Target: bacterial thymidylate kinase

Target sequence: MSAKFIVIEGLDGSGKATQTKILFDKISAMGKSIKRLEFPDYANESSALVKMYLDGEFGSNPNDVNAYAASSFYAVDRVASFLKFWKKDYDNSDVILSDRYATSNIIYQMSKLDKSEWDNFIEWQEDFEYNKLSVPKPDKVIYLDVEPEVSQKLMSKRYEGDESKKDLHEKNFAFLLECRKSALYAAKKCGWTVINCCENGEIKPIESIAEEIEKAAELNNLC

Starting binder sequence: DEEDEFDFEDDDAEELVERIFRVLERIADRFPDIPDDEELRKRLDDLVDRYFFALGEGGVPDSYWKEFLQRAADLLREVDRAVERRR

All structures and binding effects here come from computation rather than experiment.

## Round 1

In the Leu24Gly, Leu55Gln mutant, predicted binding is greatly diminished. In the starting design, Leu24 only grazes target Leu168, while Leu55 rests against target Asp12 and Phe175. The variant cannot be placed reliably, so its contacts are unknown. Glycine may destabilize the binder's first helix, and glutamine offers Phe175 less hydrophobic surface.

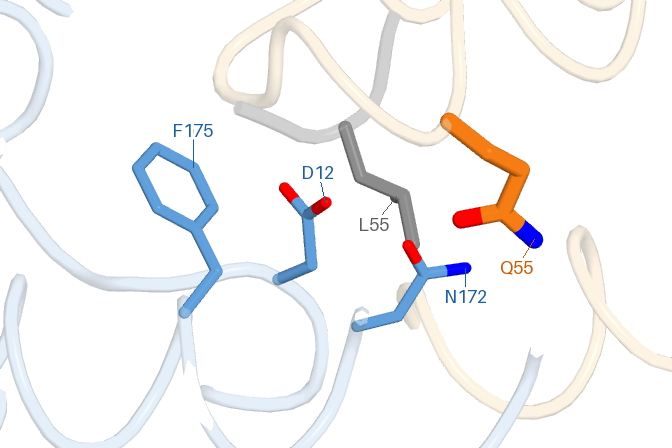
Leu55Gln beside target Asp12, Asn172 and Phe175, with the old side chain gray, the new one orange and target residues blue. Each close-up shows one of several predicted models, with close polar atoms joined by dashes; the description keeps to bonds found in a majority of the models.

## Round 2

The modelled grip of the Glu57Lys, Gly59Ala variant loosens sharply. Glu57, on the second helix, hydrogen-bonds to target Tyr53, Tyr74 and Gln109 and forms a salt bridge with Lys112. The backbone of loop residue Gly59 bonds to target Tyr42. No dependable pose emerges, but lysine would likely be repelled by Lys112.

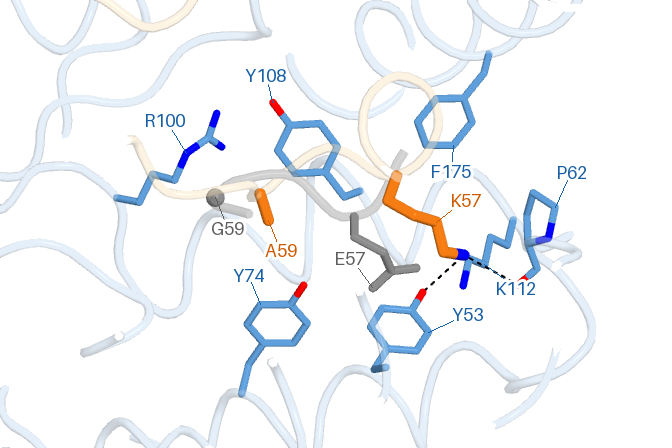
Glu57Lys and Gly59Ala near target Tyr53, Tyr74 and Lys112.

## Round 3

Carrying Glu57Ser and Gly58Met, the binder is expected to attach less firmly. Serine loses the glutamate's hydrogen bonds and salt bridge. Met58 adds contact with target Tyr74, Ser104 and Asn105, including a backbone hydrogen bond to Tyr74, but these gains apparently cannot replace the polar network.

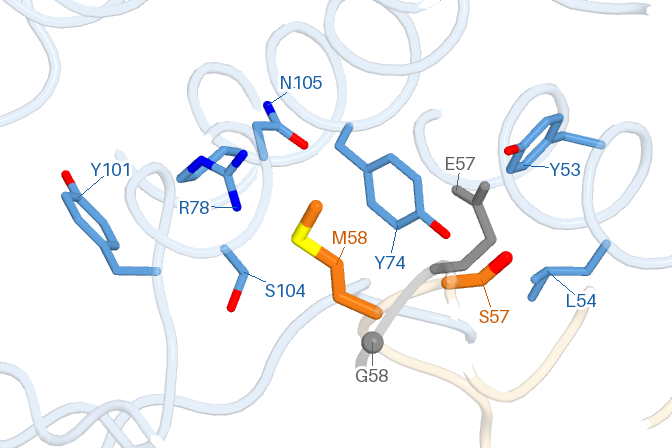
Glu57Ser and Gly58Met near target Tyr53, Tyr74, Ser104 and Asn105.

## Round 4

In silico, Phe21Leu with Phe53Leu should lower affinity substantially. Phe21, on the first helix, sits against target Met155, Leu168, His169 and Asn172, whereas Phe53 only brushes target Tyr53 and Leu54. The variant's placement is uncertain, but leucine may be too small to fill the space around position 21.

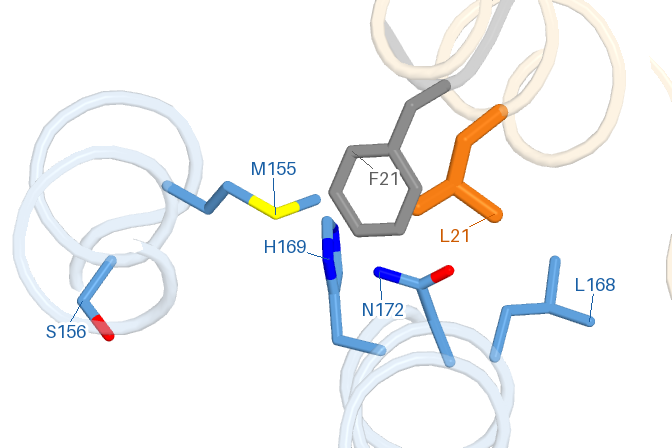
Phe21Leu among target Met155, Leu168, His169 and Asn172.

## Round 5

Together, Glu14Asp, Glu18Ser and Ala28Arg appear to compromise predicted binding. Asp14 stays against target Gly13 and bonds to its backbone, but brings negative charge near target Asp12. Ser18 gives up most of the contact with target Met155, and Arg28 finds no lasting partner. Binder Asp29 and Pro32 also stop resting on the target, suggesting a looser first helix.

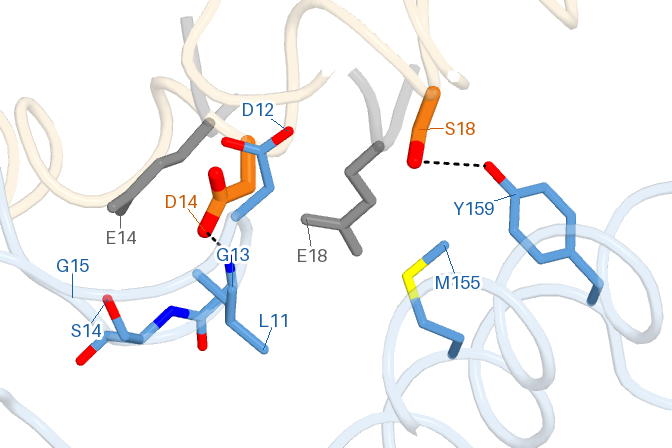
Glu14Asp and Glu18Ser near target Asp12, Gly13 and Met155.

## Round 6

With Glu14Leu and Phe53Met on the binder, computed affinity decreases relative to the current lead, still the starting design. Position 14 moves from target Gly13 to Met155, and Met53 spreads over target Tyr53, Leu54 and Ser60 through Pro62. The binder also adopts a different pose, so the new contacts alone do not explain the decline.

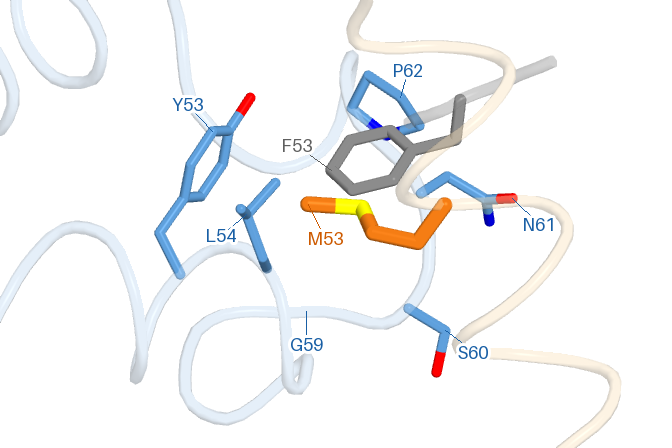
Phe53Met near target Tyr53, Leu54, Ser60, Asn61 and Pro62.

## Round 7

The Glu25Ser, Glu57Asn mutant shows much diminished predicted binding. Glu25 lies against target Leu168 and hydrogen-bonds to His169, while Glu57 holds the tyrosines and Lys112. The variant has no trustworthy pose, but both replacements are shorter and uncharged, and probably fall short of these partners.

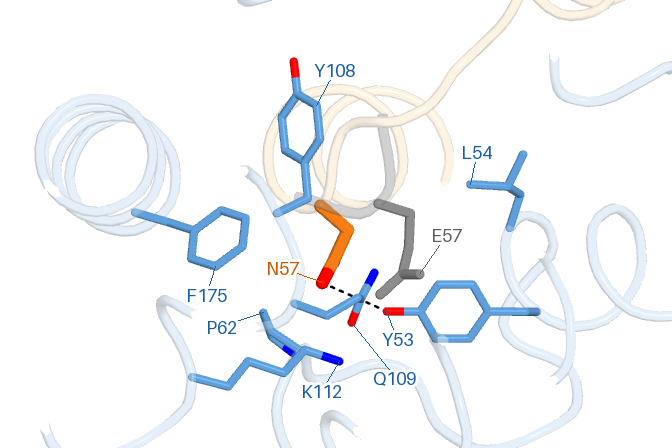
Glu57Asn near target Tyr53, Gln109 and Lys112.

## Round 8

The predicted grip of the Glu14Asp, Phe21Ala, Leu24Ile variant loosens greatly. Its position on the target is unresolved. Alanine removes the ring that meets target Met155 and Leu168, plausibly a greater cost than the conservative swaps beside target Gly13 and Leu168.

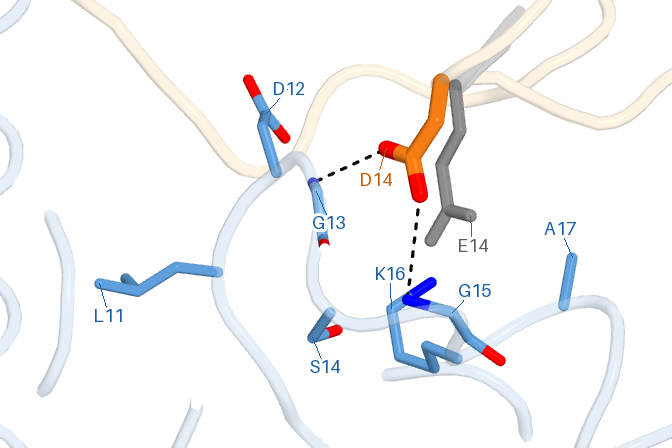
Glu14Asp beside the target stretch from Leu11 to Ala17.

## Round 9

Carrying Asp12Asn, Glu25Trp and Phe52Gly, the binder is predicted to attach far less firmly. Binder Asp12 hardly reaches the target, but Phe52 nestles against target Leu168, Lys171, Asn172 and Phe175. No reliable complex is found. Glycine would empty that site and may weaken the second helix, while tryptophan may crowd target His169.

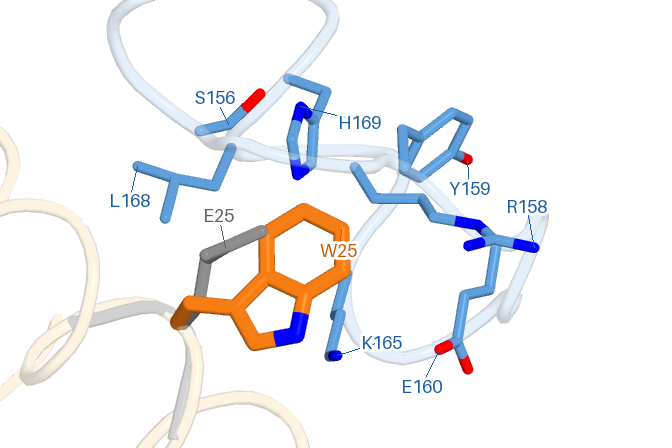
Glu25Trp, overlaid on the earlier design's pose, near target Lys165, Leu168 and His169.

## Round 10

In silico, Glu57Arg with Val60Lys should lower affinity sharply. Arginine reverses the charge that pairs with target Lys112, and lysine replaces a hydrophobic loop residue resting on target Leu54. Either could be responsible, and the modelled placement is too doubtful to show new contacts.

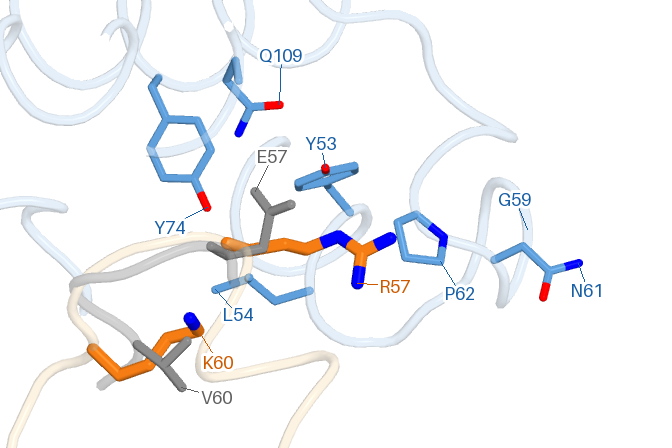
Glu57Arg and Val60Lys near target Tyr53, Leu54, Tyr74 and Gln109.

## Round 11

Together, Ala54Leu, Leu55Arg and Tyr64Lys appear to boost predicted binding greatly. Where leucine simply rested on target Asp12 and Phe175, Arg55 forms a salt bridge with Asp12, hydrogen-bonds to Asn172 and lies along Met155 and Phe175. On the third helix, Lys64 turns a glancing contact into a salt bridge with target Asp55 and close contact with target Leu54.

Binder Leu54 only skims target Leu54, and binder Val17 now meets target Asp12. The gain probably comes from long side chains that reach acidic partners while covering hydrophobic surface, though no swap is tested alone. All three carry forward into the current lead.

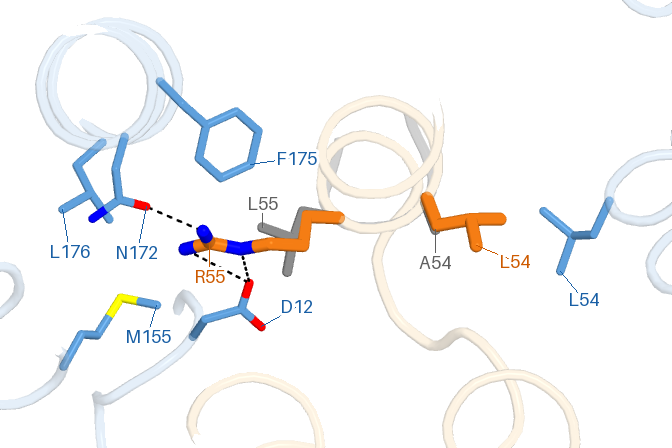
Leu55Arg and Ala54Leu near target Asp12, Leu54, Met155, Asn172 and Phe175.

## Round 12

With Leu54Tyr, Arg55Val and Gly59Gln on the binder, computed affinity falls far below the current lead's. Tyr54 bonds to the backbone of target Leu54, and Gln59 trades the bond to target Tyr42 for contacts with Pro40, Tyr74, Ser104 and Asn105. Val55 keeps only target Phe175, and binder Lys64 lifts off target Leu54. Losing arginine's polar contacts probably outweighs the additions.

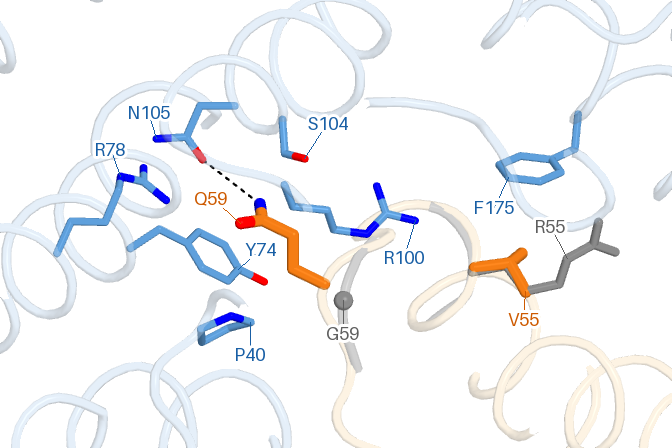
Gly59Gln and Arg55Val near target Pro40, Tyr74, Asn105 and Phe175.

## Round 13

In the Glu25Asp, Asp29Gln, Arg55Asn mutant, predicted binding is greatly diminished. In the current lead, Glu25 hydrogen-bonds to target Ser156 and His169; the shorter aspartate merely leans on His169. Gln29 loses a salt bridge to target Lys165, and Asn55 retains only target Phe175. Reach and charge seem to matter, but the three effects cannot be separated.

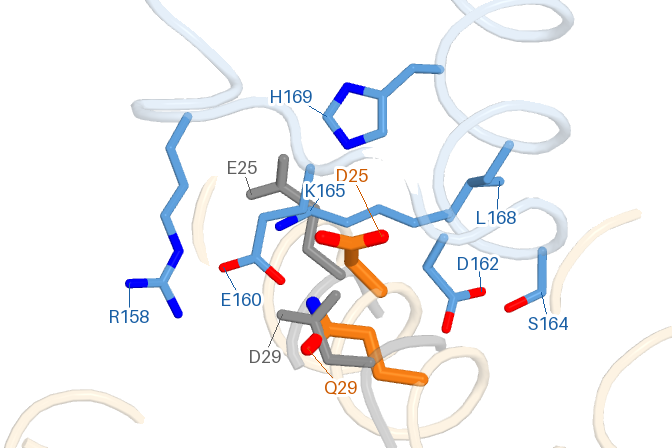
Glu25Asp and Asp29Gln near target Asp162, Lys165 and His169.

## Round 14

The modelled grip of the Phe21Tyr, Asp29Gly variant tightens. Tyr21 keeps phenylalanine's contacts with target Met155, Leu168, His169 and Asn172, with no new hydrogen bond evident. Gly29 gives up the salt bridge to target Lys165 but also removes a negative charge near target Asp162, and binder Glu14 settles back against target Gly13. Relieved repulsion may help, although the contacts do not clearly explain the gain. Both swaps join the current lead.

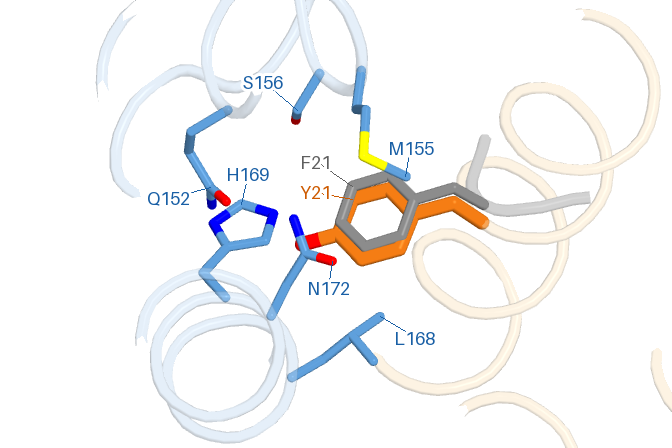
Phe21Tyr among target Met155, Leu168, His169 and Asn172.

## Round 15

Carrying Glu18Trp and Phe52Trp, the binder is expected to attach far less firmly. Trp18 extends a faint contact across target Gly13, Leu154 and Met155, and Trp52 keeps phenylalanine's partners. However, binder Tyr21 and Glu25 both lose target His169, suggesting that the extra bulk nudges the first helix out of place.

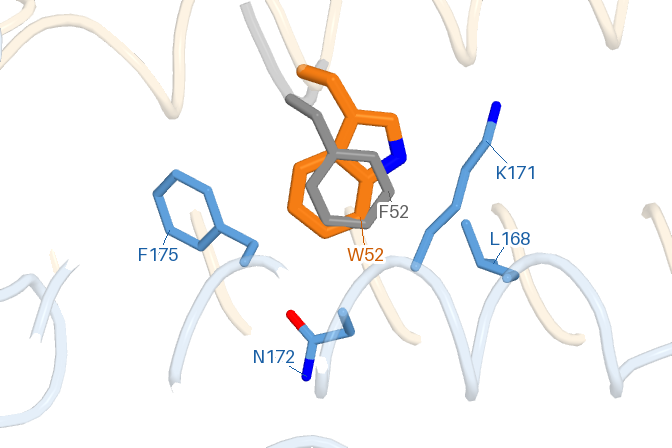
Phe52Trp among target Leu168, Lys171, Asn172 and Phe175.

## The final design

The best design comes from round 14 and carries Phe21Tyr, Asp29Gly, Ala54Leu, Leu55Arg and Tyr64Lys. Its interface is modelled with confidence, and its predicted binding is far better than the starting design's.

Final sequence: DEEDEFDFEDDDAEELVERIYRVLERIAGRFPDIPDDEELRKRLDDLVDRYFFLRGEGGVPDSKWKEFLQRAADLLREVDRAVERRR

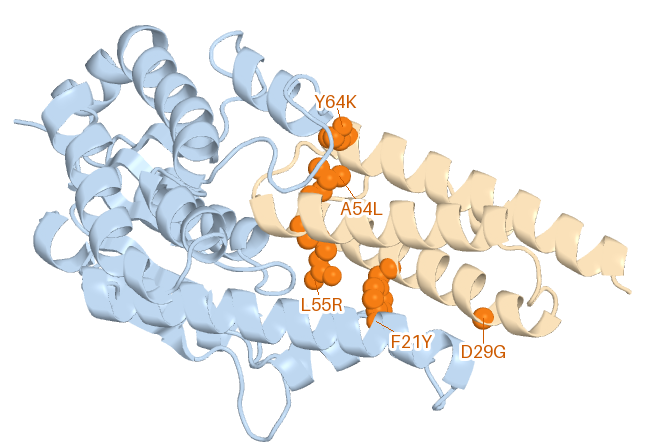
The final complex, with the target pale blue, the binder pale orange and side chains that differ from the start as orange spheres.

## What the target favors

The predictions favor aromatic rings around target Leu168 and Asn172: tyrosine or phenylalanine at binder position 21, and phenylalanine at 52. They also favor long side chains matched to polar partners: Glu57 for target Tyr53, Tyr74, Gln109 and Lys112; Glu25 for Ser156 and His169; Arg55 for Asp12 and Asn172; and Lys64 for Asp55. Binder Gly59 supplies a backbone bond to target Tyr42, and the acid at binder position 29 appears dispensable.

Because swaps always come in combination, these preferences are inferences. The predictions argue against shrinking the rings, shortening the charged side chains, putting positive charge at position 57 or adding tryptophan bulk, and against gaining new contacts at the expense of established salt bridges and hydrogen bonds.